Nanobody changes against a Leptospira PF04365 family protein

The target was a PF04365 family protein from Leptospira: MNLLEDVFKRNIRITLERRRHFEEDHPEMFGQDEKIAECLSQPDQVRISKADSSVELFYKLFEATPVGRKYLCAVIKNRGEDLFLVTAYFTDKVKEGVVLYG

The starting nanobody, numbered sequentially along its chain, was: QVQLVESGGGSVQAGGSLRLSCAASGSISDFLLIGWYRQAPGKQRELVAAIIIGGIEYYADFVKGRFTISRDNAKNTVYLQMNSLKPEDTAVYYCKADTFSEENEDDIYDYWGQGTQVTVSS

All structures and binding effects described here were computed, not measured.

1. The first mutant combined L33W in CDR1 with D98K in CDR3. L33 had only grazed target D25, while D98 formed a salt bridge with target R18. The changes greatly loosened the predicted grip, and the starting design was kept. No reliable bound structure emerged. A lysine facing R18 would turn attraction into repulsion, and tryptophan may have been too bulky, but their effects could not be separated.

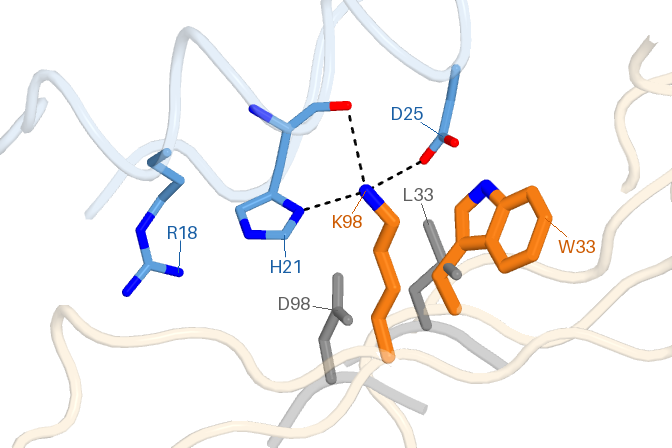
D98K and L33W, with old side chains in gray, new ones in orange, and target R18, H21 and D25 in blue. Here and below, any dashes link polar atoms that lie close in one sampled model; a bond that most other predictions lack is treated as absent in the text.

2. G54Y replaced a CDR2 glycine whose backbone hydrogen-bonded to target S49. Once it was introduced, the modelled interaction weakened sharply. The binder could not be placed with confidence, perhaps because the loop needed glycine's small size or backbone freedom to lie against S49.

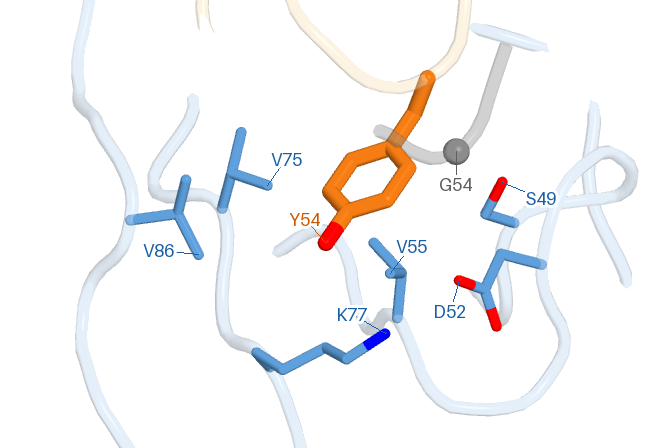
G54Y with target S49, D52, V55, V75, K77 and V86.

3. K96V changed a CDR3 lysine that hydrogen-bonded to H21, on a target helix. In this mutant, binding was predicted to be strongly disfavored. There was no dependable complex to inspect, but valine is short and has no side-chain donor, so it could not have made the same bond.

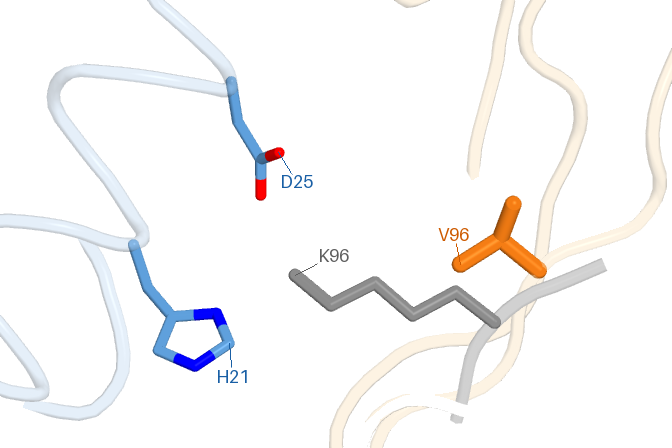
K96V beside target H21 and D25.

4. F100W and E105P came together in CDR3. F100 had rested against target R79 and F84, and E105 held R79 through a salt bridge and a backbone hydrogen bond. The computed grip tightened, and this became the best design so far. W100 kept both contacts and reached target K77, while P105 lay against R79. Binder L32 also picked up F84, and the backbone of binder E102 bonded to R79. A broader ring and a stiffer loop may together have outweighed the lost salt bridge.

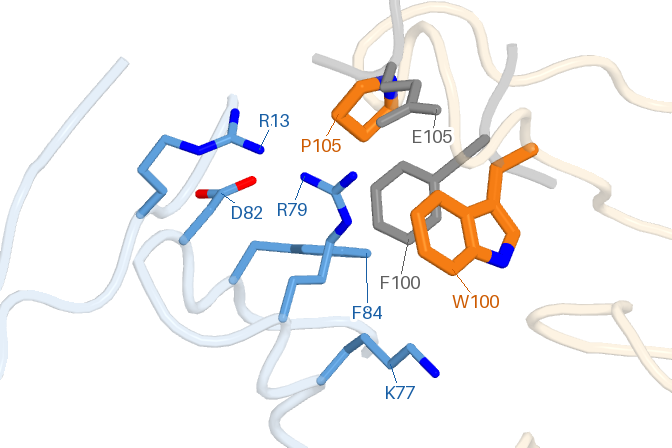
F100W and E105P with target R13, K77, R79, D82 and F84.

5. The next mutant carried E103S, D107E, I108V and Y109D, all in CDR3. Of the old residues, only I108 touched the target steadily, by then at E17 and R18. With these changes the predicted interaction strengthened, and all four were carried forward. V108 settled against target F84, while the other three still had no stable partner. Binder P105 gained a backbone hydrogen bond to target R79, and binder D106 gained one to target R13, plus a salt bridge to R79. The contacts of binder L32, W100 and E102 with target F84, K77 and R79, respectively, were lost. The loop seemed to have reseated as a whole, so no single change could take the credit.

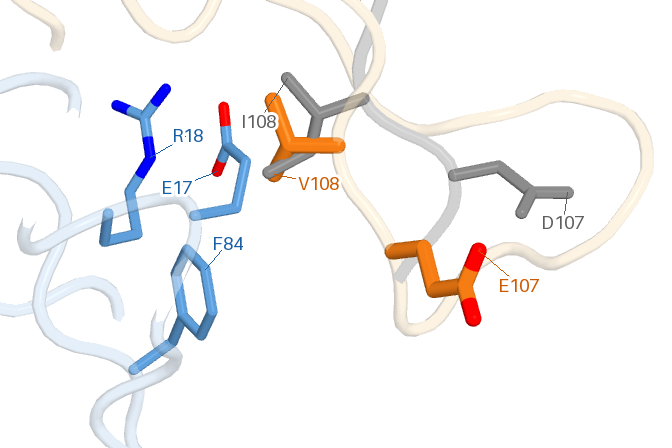
I108V and D107E with target E17, R18 and F84.

6. I53F and Y58I were paired in CDR2. I53 had nestled among target V55, K77 and V86, while Y58 hydrogen-bonded to target H26 and leaned on both H26 and Y89. Modelled binding was heavily disfavored relative to the best design so far. No convincing arrangement of the two proteins was found. Phenylalanine may have overfilled the space against the target strands, although Y58I also removed a hydrogen-bonding group.

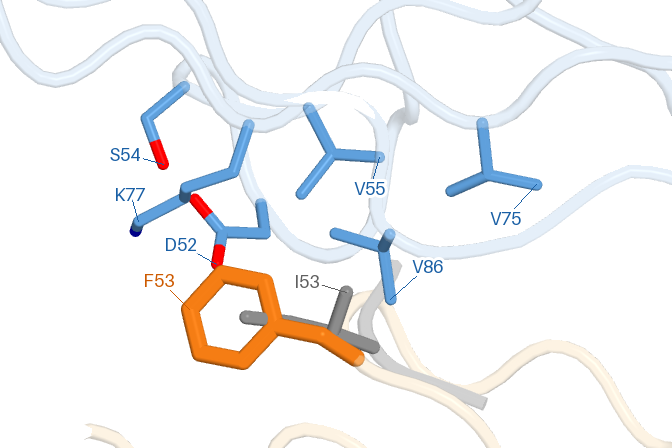
I53F laid onto the earlier design's pose, with target D52, V55, V75, K77 and V86.

7. G55P replaced the CDR2 glycine whose backbone hydrogen-bonded to target K95. The binder's predicted hold became much looser, and the change was dropped. P55 touched target A51 instead, and binder I52 came away from target V75. Proline's constrained backbone probably bent the loop out of its bonding geometry.

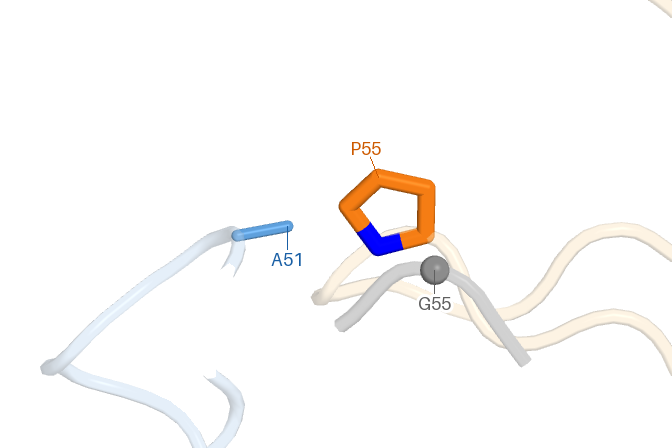
G55P next to target A51.

8. Y58D changed only the tyrosine that contacted target H26 and Y89. Once aspartate was in place, the computed interaction strengthened, giving a new best design so far. D58 kept a hydrogen bond to H26 but gave up the ring's packing, and binder I52 lost target V75. Binder D58 and D98 also sat near like charges, target D25 and E17 respectively. These contacts did not explain the gain, though they suggested that the ring was dispensable.

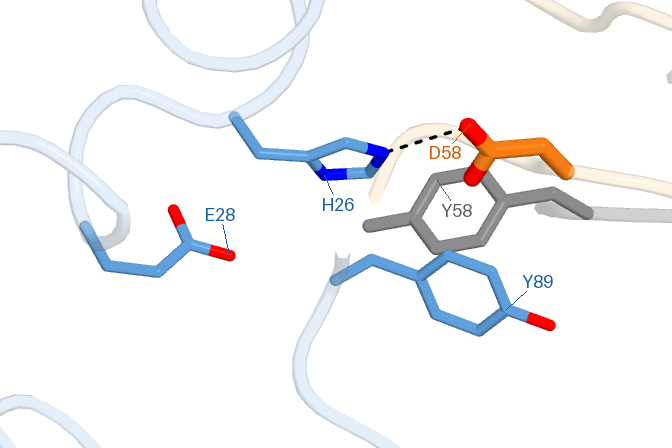
Y58D with target H26, E28 and Y89.

9. P105A changed the proline whose backbone bonded to target R79. Predicted binding was essentially unaffected, and proline was retained. A105 made the same bond, although binder D106 lost its salt bridge to R79. The backbone here apparently mattered more than the proline ring.

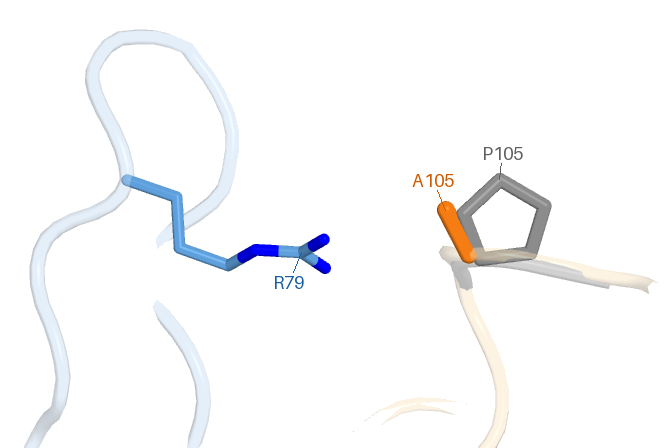
P105A beside target R79.

10. G54I put a branched side chain on the glycine that bonded to target S49. The modelled grip was thereby loosened severely. As with tyrosine, no trustworthy complex resulted, suggesting that this spot had little room for bulk, whether aromatic or aliphatic.

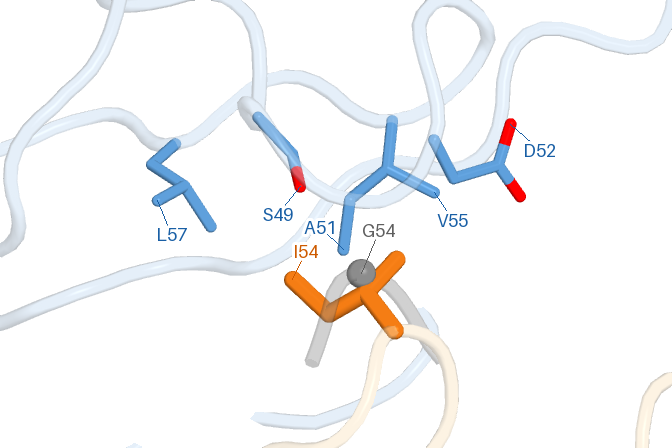
G54I with target S49, A51, D52, V55 and L57.

11. L33V, I53K, G54P and I56L were made together. On the target, L33 had brushed H21 and D25, I53 had contacted V55, K77 and V86, G54 had bonded to S49, and I56 had lain against V75, Y89 and K95. With all four introduced, the predicted interaction weakened greatly. The binder's position was left uncertain. Losing the glycine and putting a positive charge among valines, beside target K77, were both plausible causes.

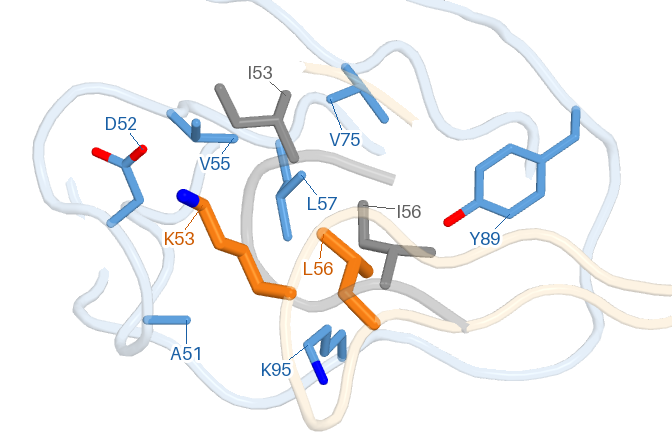
I53K and I56L laid onto the earlier design's pose, with target V55, L57, V75, Y89 and K95.

12. Another mutant combined L33F, G54D, I56L and D98K. The first three positions had the contacts just described, and D98 paired with target R18 while lying near E17. Binding was computed to be strongly disfavored. Without a credible bound structure the cause stayed open, but the mutant both removed G54 and reversed the charge facing R18.

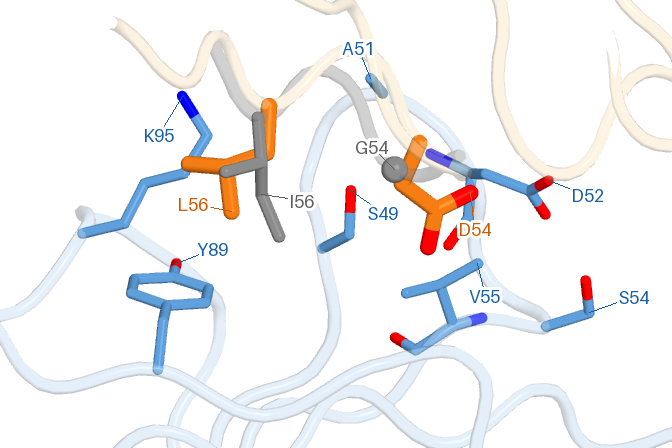
G54D and I56L laid onto the earlier design's pose, with target S49, D52, V55, Y89 and K95.

13. G55M was paired with K96F. G55 had made its backbone bond to target K95, while K96 by then only skimmed target H21. The pair left the predicted grip far looser. No binding mode could be assigned with confidence. Each position had already responded badly to a different single change, so either could have been responsible.

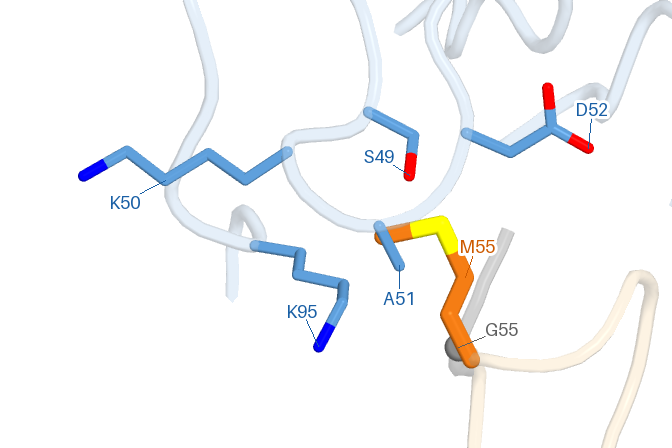
G55M laid onto the earlier design's pose, with target S49, K50, A51, D52 and K95.

14. I56L alone changed the isoleucine lying against target V75, Y89 and K95. After the swap, the modelled interaction persisted much as before, and isoleucine stayed. L56 kept V75 and K95 and traded Y89 for target L57. This patch seemed to accept either aliphatic shape, making I56L an unlikely main cause of the losses in mutants 11 and 12.

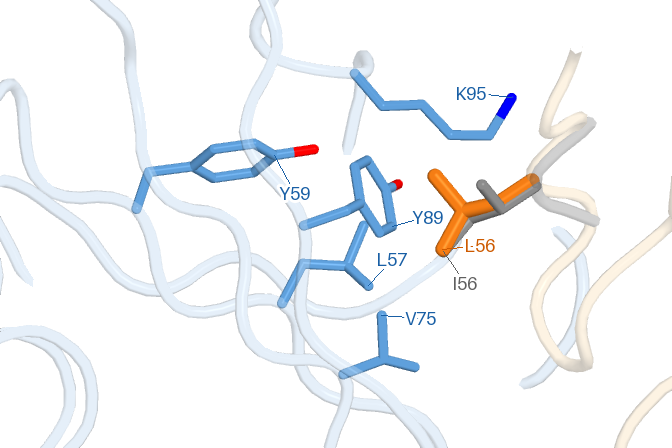
I56L with target L57, Y59, V75, Y89 and K95.

15. L32A shortened the CDR1 leucine that rested on target V86. With alanine there, predicted binding was strongly disfavored. No well-defined complex remained. A methyl group was probably too short to cover V86, and the leucine may also have supported the neighboring binder loops.

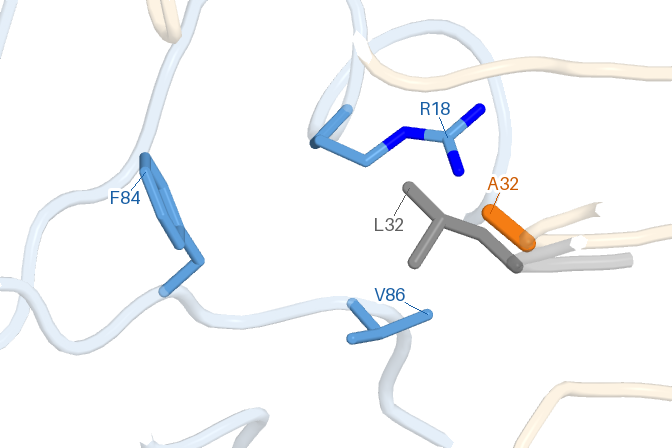
L32A with target R18, F84 and V86.

16. W100L and P105S changed the tryptophan lying on target R79 and F84 and the proline whose backbone bonded to R79. The computed grip loosened, and neither change was kept. L100 touched the same two residues, and S105 added a second hydrogen bond to R79. Target F84 lost binder V108 but gained binder L32, and binder D98 was no longer close to target E17. Since alanine had been tolerated at 105, loss of the aromatic ring was the likelier cause, although serine was never tested alone.

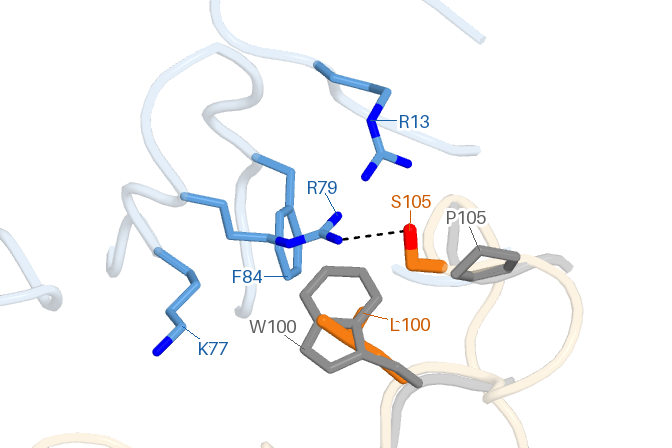
W100L and P105S with target R13, K77, R79 and F84.

The best design overall was mutant 8, carrying Y58D, F100W, E103S, E105P, D107E, I108V and Y109D. It was predicted to bind far better than the starting nanobody, with a confidently modelled interface.

Its sequence was: QVQLVESGGGSVQAGGSLRLSCAASGSISDFLLIGWYRQAPGKQRELVAAIIIGGIEDYADFVKGRFTISRDNAKNTVYLQMNSLKPEDTAVYYCKADTWSESNPDEVDDYWGQGTQVTVSS

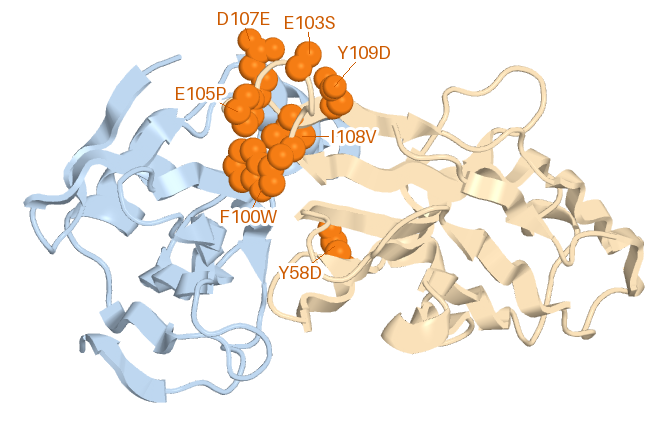
The whole final complex, with the target in pale blue, the binder in pale orange, and side chains that differ from the start as orange spheres.

The predictions favored a binder that covered the target's strands with medium-sized aliphatic side chains: L32 on target V86, I52 on T87, I53 among V55, K77 and V86, and isoleucine or leucine at 56 against V75 and K95. They favored glycines at binder positions 54 and 55, whose backbones bonded to target S49 and K95. In CDR3, the best design set an aromatic W100 against target R79 and F84, supported by V108 on F84 and by the backbone of 105 on R79, where proline and alanine served about equally.

Polar contacts completed the interface, with binder Y37 bonding to target D25, D58 to H26, D98 to R18, and D106 to R13 and R79. Aspartate was preferred over tyrosine at 58, and lysine over valine at 96, despite the lysine's slight final contact. The clearest things to avoid in the binder were bulk at 54, proline at 55, valine at 96 and trimming L32 to alanine. On the weaker evidence of combined changes, the predictions also argued against an aromatic or lysine at 53, a positive charge at 98 and loss of the ring at 100.